# Mutating a nanobody against an SCP2 domain-containing protein

Target, an SCP2 domain-containing protein: MKLRVMLWLLGVMLKRALRRKPRFRERLTEMRGLDWGIATEDLSIARHYRMSPKGIESGTGLPVDLDLELRFEDAASAVRILRKPTQQAFLDGMMAGRVRLVGDSGDLTRLQKLLRDI

Starting nanobody (both chains are numbered sequentially, without an antibody scheme): QVQLVESGGALVQPGGSLRLSCAASGFTFPIDGTRWYRQAPGKEREWVAGIYLKEGKTSYEDSVEGRFTISRDDARNTVYLQMNSLKPEDTAVYYCAAIATDDDGFLYFYWGQGTQVTVSS

Modelled complex:
């Protein structure tokens, strides 16, 4: 329940940032968009975000054509990290095997820069 | 060019030992941590062990704890996975991954190409 609401709210925040944050829009344009997702490893909770300069859409599930996926061991791990998403929290989660990244390191860097501008 | 190169994979008998290496090159900022994963045929890639390179703190997946040990050689920019008391279920392609942070606080991750470990009579 809590994780599903957080991921839905993230979609709202991304759409708002595209409208209201010039630096966010500028970065998204430079990147030519980014399609990414967040899920638990068992896929019981999953959401994806298709981001382009023309608009952002979100939905449930993890399509196979995403650029980047963040897979969390379980919902508790995801909530703990996403509630206060510091660099150290992600480092510790990745080192302990509670967060797995599927995708390219360059896309992760681009996503991190984009999310700092929300 | 950032590179991670695994080596040391081999065919060994049950109960045997093997040491894997993960050599890193081309990094322009320090590696924060190195992790080992493995992928058995028909299964998803799973985490095995990790080391924080600054503190030297290690962690292990339950089924390998006590049998596998991570160590490092900072002069060669290499991390090792010592695997003892090997079992047939340890058969997999073993991958290393590096996590690094730049001066602006952005996380980077890199995968190696994998090395095959086979434990069989």
């Amino acid at each position: 329940m809590k994780l599903r609401v957080m991921l839905w709210l993230l979609g709202v925040m991304l759409k708002r940032a595209l409208r209201r944050k010039p630096r966010f829009r500028e970065r998204l344009t430079e990147m030519r968009g980014l399609d990414w997702g967040i899920a638990t490893e068992d896929l019981s909770i999953a959401r994806h975000y298709r981001m382009s300069p023309k608009g952002i859409e979100s939905g449930t599930g993890l399509p196979v054509d995403l650029d980047l996926e963040l897979r969390f061991e379980d919902a508790a791990s995801a909530v703990r990290i996403l509630r206060k998403p510091t660099q150290q929290a992600f480092l510790d989660g990745m080192m302990a095997g509670r967060v797995r990244l599927v995708g390219d390191s360059g896309d992760l860097t681009r996503l991190q820069k984009l999310l700092r501008d929300i | 060019q950032v590179q991670l190169v695994e080596s040391g994979g081999a065919l060994v008998q049950p109960g045997g030992s093997l040491r894997l290496s993960c050599a890193a090159s081309g990094f322009t900022f320090p590696i924060d941590g190195t992790r080992w994963y493995r992928q058995a045929p028909g299964k998803e890639r799973e985490w095995v062990a990790g080391i924080y390179l600054k503190e030297g703190k290690t962690s292990y997946e339950d089924s390998v704890e006590g049998r596998f040990t991570i160590s490092r050689d900072d002069a060669r920019n290499t991390v090792y996975l010592q695997m003892n008391s090997l079992k047939p279920e340890d058969t997999a392609v073993y991958y290393c991954a590096a996590i690094a942070t730049d001066d602006d606080g952005f996380l980077y991750f890199y995968w190696g190409q994998g090395t095959q470990v086979t434990v069989s009579s």

All structures and outcomes described here are computed predictions, plausible but unconfirmed by measurement.

1. Ile99→Lys changes a residue in the binder's CDR3 loop that rests against the target's Leu91, Met94 and Met95. In this mutant, the bond with the target is predicted to be much weaker than in the parent, here the starting design. No reliable bound arrangement emerges. The likely reason is that lysine brings a charge into a greasy patch, where nothing compensates for the water it must shed.

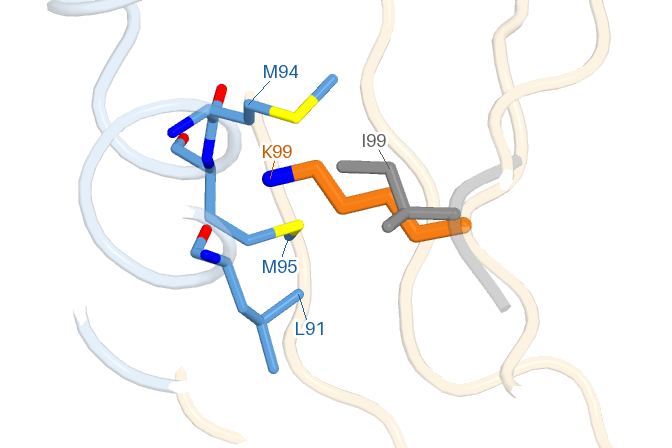
Ile99→Lys overlaid on the parent's pose, with the old side chain in gray, the new one in orange, and target Leu91, Met94 and Met95 in blue. Here and below, any dashes link polar atoms that lie close in one sampled model; only those that persist from model to model count as bonds in the text.

2. Phe109→Pro replaces a CDR3 residue that touches target Met94 and Leu101 and hydrogen-bonds through its backbone to target Ser105. The mutant's modelled binding underperforms the parent's by a wide margin, and its placement on the target is uncertain. Proline lacks an amide hydrogen and restricts the backbone, so it may disrupt the geometry needed to pair with Ser105.

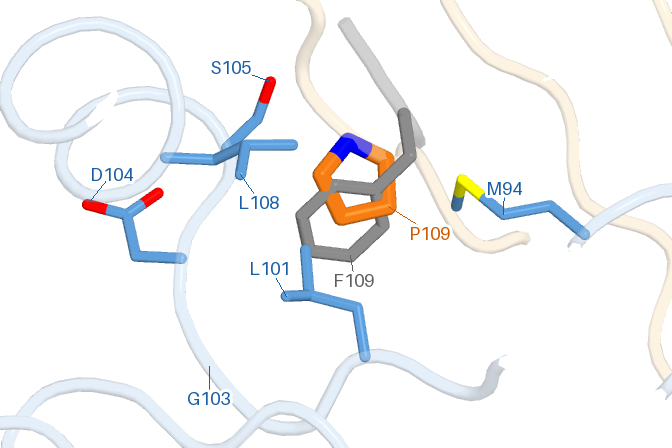
Phe109→Pro overlaid on the parent's pose, near target Met94, Leu101 and Ser105.

3. Here Ile51→Thr is examined, at a CDR2 position that only grazes target Met95. Predicted binding is diminished, and there is no dependable pose from which to read new contacts. So marginal a contact hardly explains the loss. Isoleucine may instead support the nanobody's own packing, a job less suited to polar threonine.

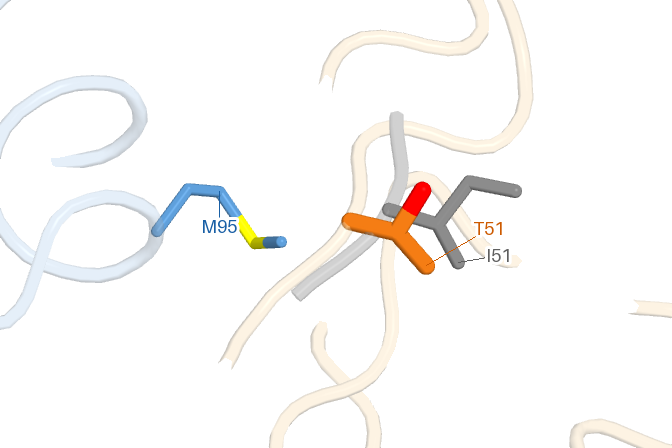
Ile51→Thr beside target Met95.

4. Lys54→Glu reverses a charge in CDR2, at a residue with no lasting target contact. In terms of predicted binding, it makes the binder far superior to the parent, and this mutant becomes the new parent. Glu54 has no lasting contact either. Meanwhile, binder Arg35 loses its hydrogen bond to the backbone of target Met94, and binder Tyr52 leaves target Leu91, so contacts do not explain the gain. The target sequence has more basic than acidic residues, which makes longer-range attraction one possibility.

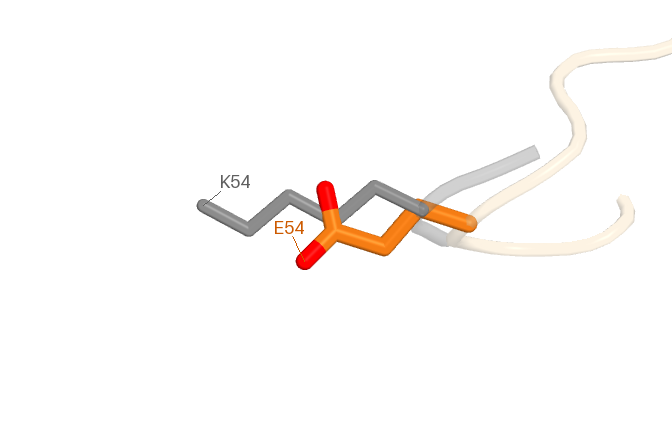
Lys54→Glu, with no target residue near enough to draw.

5. Consider Asp104→Glu together with Leu107→Ile, both in CDR3. The backbones of the old residues hydrogen-bond to target Arg116 and Gln112 respectively, and Leu107 also touches target Gln87. Relative to the parent, computed affinity is sharply lowered. Those contacts persist, Ile107 adds target Phe90 and Leu91, and binder Arg35 regains its hydrogen bond. However, framework Trp47 loses both its hydrogen bond and its packing with target Met95. The binder may sit differently, though neither mutation can be blamed individually.

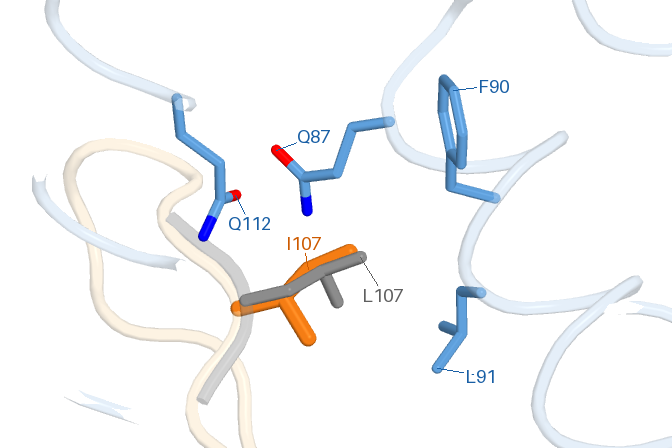
Leu107→Ile among target Gln87, Phe90, Leu91 and Gln112.

6. Leu107→Ser alters only the leucine, which lies against target Gln87 and bonds through its backbone to target Gln112. In this mutant, association with the target is expected to be much weaker than in the parent. The complex cannot be placed with confidence. Small, polar serine probably lacks the nonpolar bulk that seats this part of CDR3 between the target's helices.

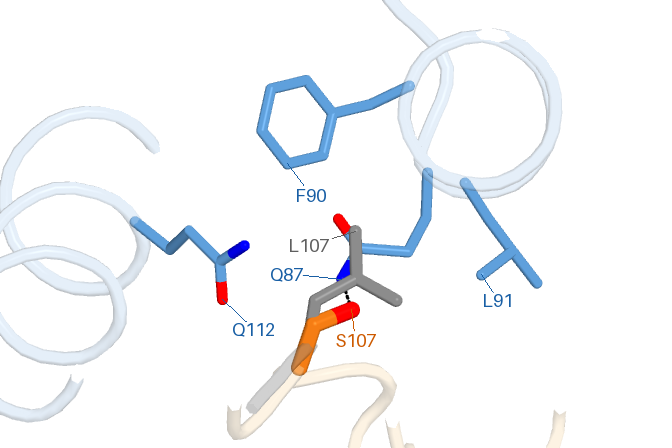
Leu107→Ser with target Gln87, Phe90, Leu91 and Gln112.

7. Leu107→Phe puts an aromatic ring at the same site, next to target Gln87 and Gln112. The mutant's predicted binding underperforms the parent's. Phe107 keeps the old contacts and reaches target Phe90, Leu91 and Met94, but its neighbours rearrange: binder Arg35 stops touching Met94, while binder Phe109 trades packing against target Asp104 and Ser105 for Met94. The site seems to prefer leucine's shape, and extra contacts need not mean a better fit.

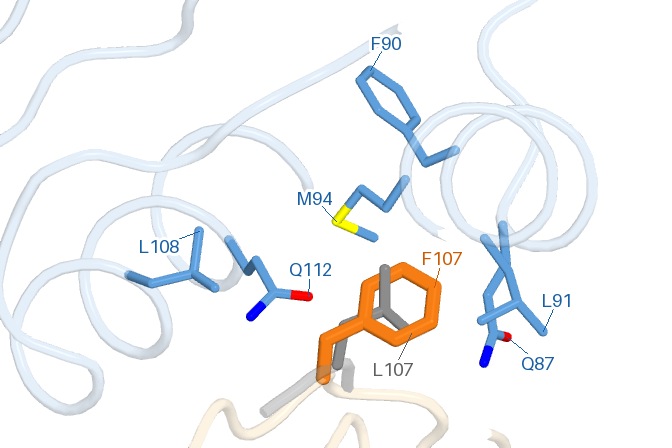
Leu107→Phe among target Gln87, Phe90, Leu91, Met94 and Gln112.

8. Phe109→Asp removes a CDR3 ring that, in the current parent, lies along target Leu101, Gly103, Asp104, Ser105 and Leu108. Modelled binding is enhanced by the mutation, which is carried forward. Asp109 keeps the backbone hydrogen bond to Ser105 and touches target Met94. Binder Arg35 exchanges packing against Met94 for a hydrogen bond to its backbone, and binder Leu107 reaches target Leu91. A smaller, polar side chain may let these neighbours settle more favorably.

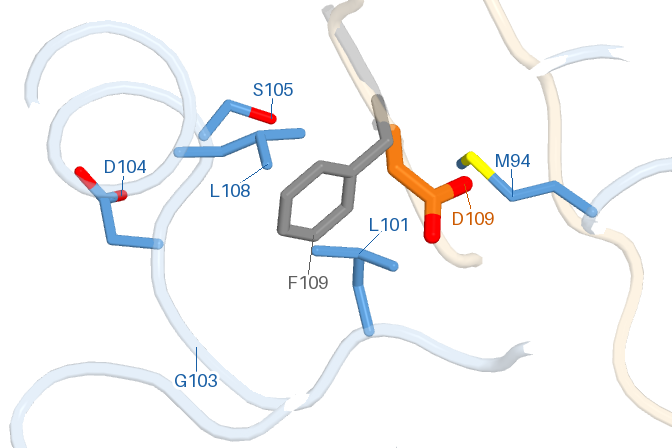
Phe109→Asp near target Met94, Leu101, Ser105 and Leu108.

9. Ile51→Val shortens the CDR2 residue that brushes target Met95. In terms of expected binding, it leaves the binder on par with the parent, which is retained. Valine makes the same faint contact. Since valine and threonine are similar in shape, their different outcomes suggest that hydrophobic character matters here more than exact size.

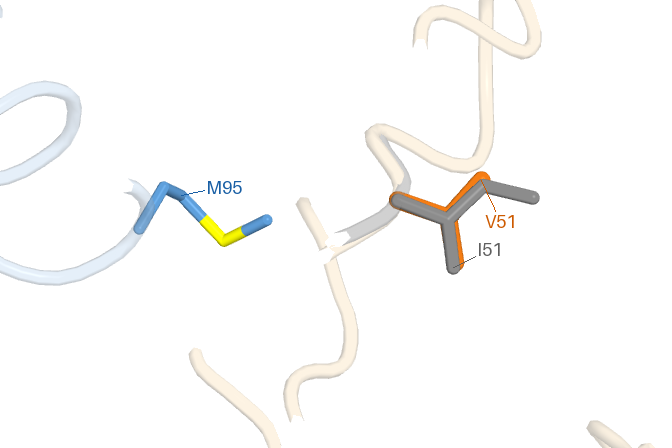
Ile51→Val beside target Met95.

10. Consider Phe106→Glu, at a CDR3 residue lying across target Gln112, Lys113 and Arg116. Relative to the parent, predicted affinity is lowered. Glu106 touches target Thr109 instead and forms no salt bridge. The loop gains backbone hydrogen bonds to target Gln87 and Thr109, but binder Asp104 loses its bond to Arg116. Lysine and arginine have long hydrocarbon stems, and covering these seems more useful here than offering an opposite charge.

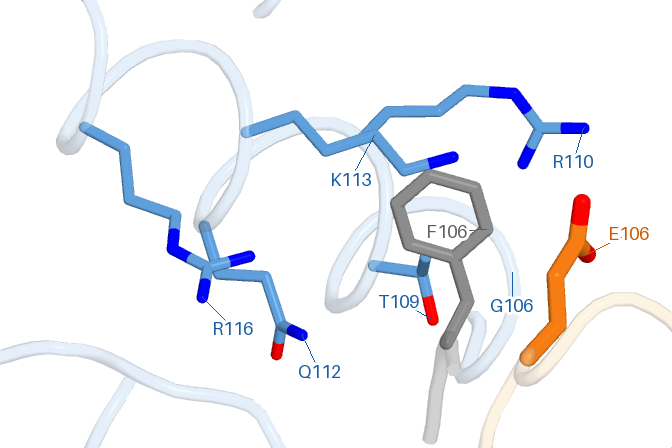
Phe106→Glu with target Thr109, Gln112, Lys113 and Arg116.

11. Gly50→Trp adds a large side chain where CDR2 has only a glancing contact with target Met95. In this mutant, the computed bond with the target is far weaker than in the parent. Trp50 does press against Met95, but framework Trp47 loses its hydrogen bond to that residue and its contact with target Gly97. Framework Tyr37 also parts from target Arg100. The new ring probably crowds the framework away from the target.

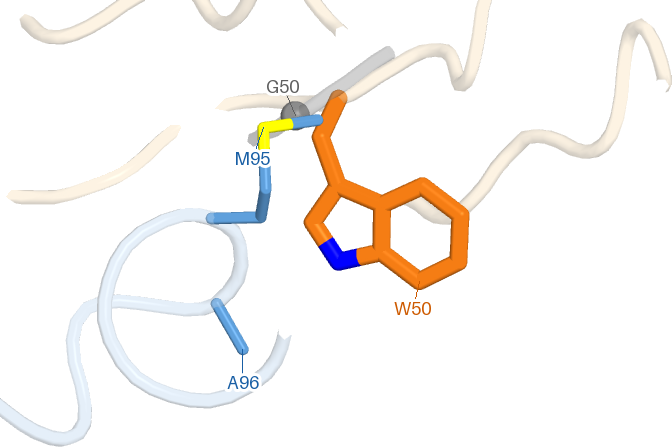
Gly50→Trp next to target Met95 and Ala96.

12. Tyr52→Trp enlarges a CDR2 residue that hydrogen-bonds to target Asp92 and leans on target Met95. The mutant's predicted binding parallels the parent's, and tyrosine stays. Trp52 lacks the hydrogen bond but covers target Leu91, Asp92 and Met95, so broader packing may offset the lost polar interaction.

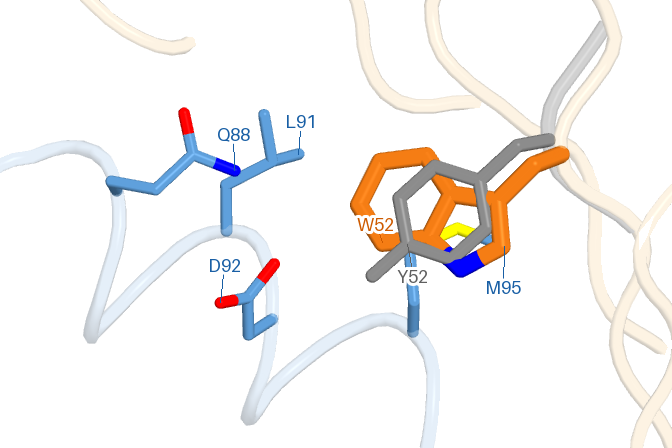
Tyr52→Trp with target Gln88, Leu91, Asp92 and Met95.

13. Here Asp32→Leu in CDR1 and Phe106→Leu in CDR3 are examined together. Asp32 touches target Leu91, while Phe106 spans target Gln112, Lys113 and Arg116. Predicted binding is enhanced, and the double mutant becomes the parent. Both leucines keep their predecessors' partners. Binder Tyr52 and Tyr108 gain contact with target Leu91 and Thr109 respectively, and the backbone of binder Gly105 bonds to target Gln87, although binder Leu107 leaves target Phe90. Leucine plausibly suits nonpolar Leu91 better than aspartate does, but the credit belongs to the pair.

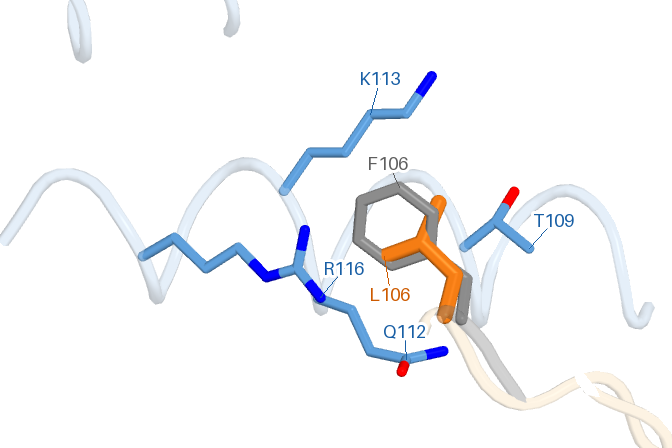
Phe106→Leu with target Thr109, Gln112, Lys113 and Arg116.

14. Leu32→Val trims the CDR1 side chain facing target Leu91. In terms of modelled binding, the mutant is on par with the parent, and it is not adopted. Val32 still reaches Leu91. Binder Tyr52 slips off that residue and binder Thr101 loses its hydrogen bond to target Gln87, while binder Leu107 regains target Phe90. Either aliphatic side chain appears adequate at position 32.

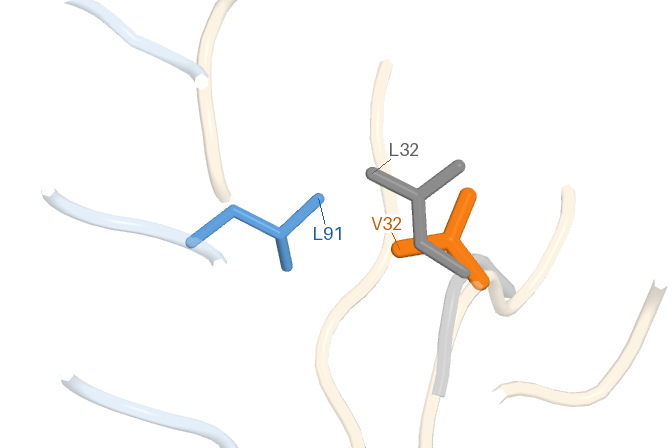
Leu32→Val beside target Leu91.

15. Consider Ile99→Leu with Leu106→Ser, both in CDR3. Ile99 sits on target Leu91, Met94 and Met95, and Leu106 on target Gln112, Lys113 and Arg116. Relative to the parent, expected affinity is greatly lowered. Leu99 keeps the same partners, whereas Ser106 touches only target Thr109. Binder Tyr52 and Tyr108 lose packing, though binder Asp104 gains a salt bridge to Lys113. The shift resembles Phe106→Glu and suggests a need for nonpolar bulk at 106, but the altered branching at 99 could also contribute.

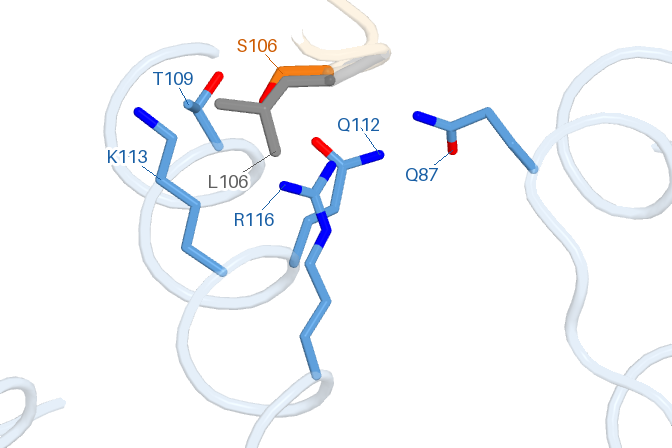
Leu106→Ser with target Gln87, Thr109, Gln112, Lys113 and Arg116.

16. Ile99→Val and Asp109→Asn change two CDR3 residues that touch target Met94, with Ile99 also meeting target Leu91 and Met95. In this mutant, the bond with the target is predicted to be about as strong as in the parent, which stays. Val99 no longer reaches Met95, while Asn109 adds target Leu101 and keeps the backbone bond to target Ser105. Binder Arg35 loses its hydrogen bond to Met94 as binder Ser59 gains one to Met95. These changes may cancel, and a negative charge at 109 seems dispensable in this pairing.

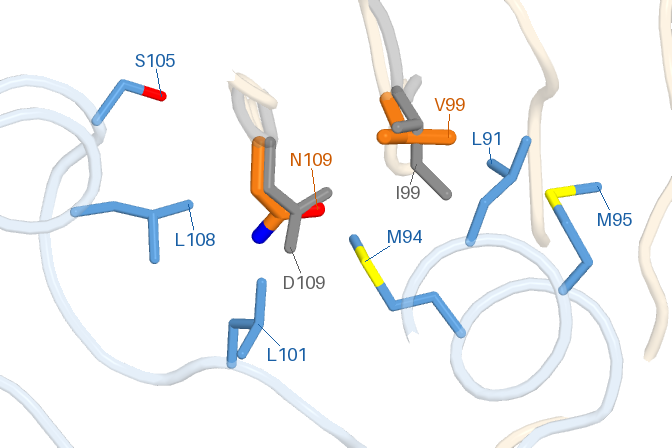
Asp109→Asn and Ile99→Val with target Leu91, Met94, Met95, Leu101 and Ser105.

17. Asp104→Gln removes a charge from the binder's CDR3, at a residue whose backbone hydrogen-bonds to target Arg116. The mutant's computed binding parallels the parent's, and aspartate is kept. Gln104 makes the same bond, probably because a main-chain interaction depends little on which of these side chains is attached.

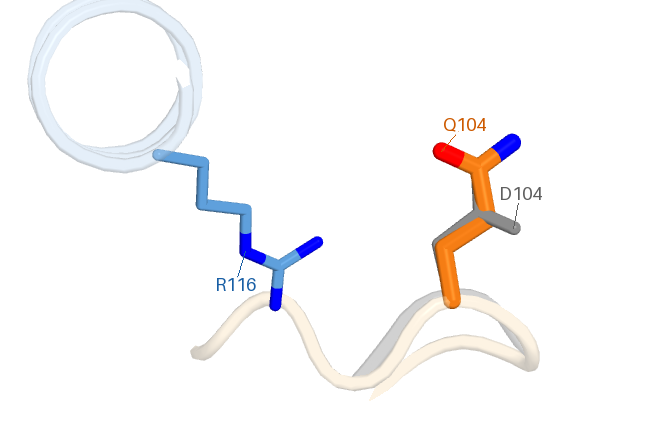
Binder Asp104→Gln beside target Arg116.

18. Here Phe29→Leu and Thr34→Val are examined, both in CDR1. Phe29 has no persistent target contact, and Thr34 only skims target Met95. Predicted binding is essentially unaffected, and neither mutation is carried forward. The new residues remain just as peripheral, which may explain the tolerance. Binder Arg45 and Leu107 pick up contacts with target Arg100 and Phe90 respectively, without evident benefit.

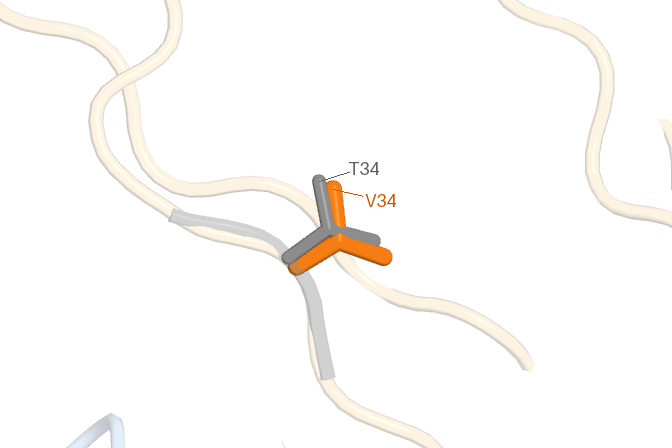
Thr34→Val, with no target residue near enough to draw.

19. Arg35→Lys in CDR1 accompanies Asp109→Ala in CDR3. Arg35 hydrogen-bonds to the backbone of target Met94, while Asp109 touches Met94 and bonds through its own backbone to target Ser105. In terms of predicted binding, the pair makes the binder far inferior to the parent. Both hydrogen bonds survive, and Lys35 packs against Met94 as Ala109 loses that contact. Such modest changes do not explain so large a loss, and the two mutations' effects cannot be separated.

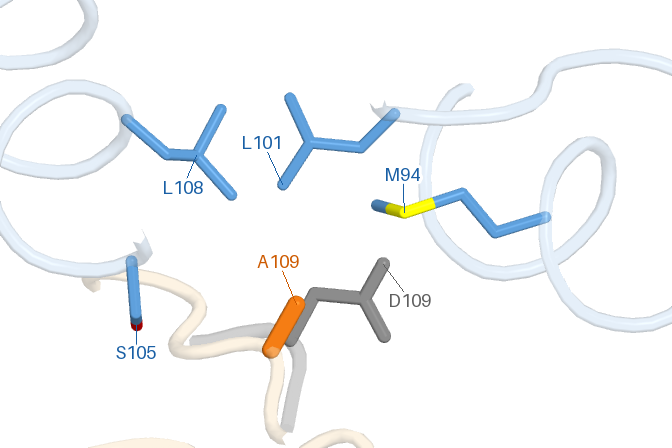
Asp109→Ala near target Met94, Leu101, Ser105 and Leu108.

The best design overall is mutant 13, which carries Asp32→Leu, Lys54→Glu, Phe106→Leu and Phe109→Asp. Its interface is modelled with confidence, and it is predicted to bind far better than the starting nanobody.

Its sequence: QVQLVESGGALVQPGGSLRLSCAASGFTFPILGTRWYRQAPGKEREWVAGIYLEEGKTSYEDSVEGRFTISRDDARNTVYLQMNSLKPEDTAVYYCAAIATDDDGLLYDYWGQGTQVTVSS

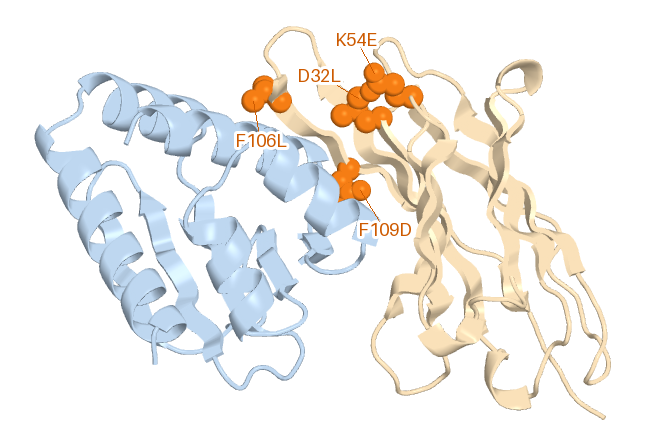
The final complex, with the target in pale blue, the binder in pale orange, and side chains that differ from the start as orange spheres.

Against this target, the predictions favor nonpolar cover for its helical patch of Leu91, Met94 and Met95. The binder supplies this with aliphatic residues at 32 and 99 and an aromatic residue at 52. They also favor leucine at binder position 107, beside target Gln87, and a hydrophobic residue at 106, across target Gln112, Lys113 and Arg116.

Hydrogen bonds surround this packing. Binder Arg35 and Trp47 engage the target's backbone at Met94 and Met95, and the CDR3 backbone engages target Gln87, Ser105, Gln112 and Arg116. Framework Tyr37 and Glu44 add packing and a salt bridge at target Arg100. A small polar residue is favored at binder position 109, as is glutamate over lysine at 54, despite its lack of steady contact.

In the binder, the predictions argue against lysine at 99, proline at 109, a bulky residue at 50, and polar replacements at 51, 106 or 107. They also disfavor phenylalanine at 107 and two combinations: Asp104→Glu with Leu107→Ile, and Arg35→Lys with Asp109→Ala. Above all, they favor side chains that fit while leaving the framework seated, since a residue can gain contacts of its own as the whole design gets worse.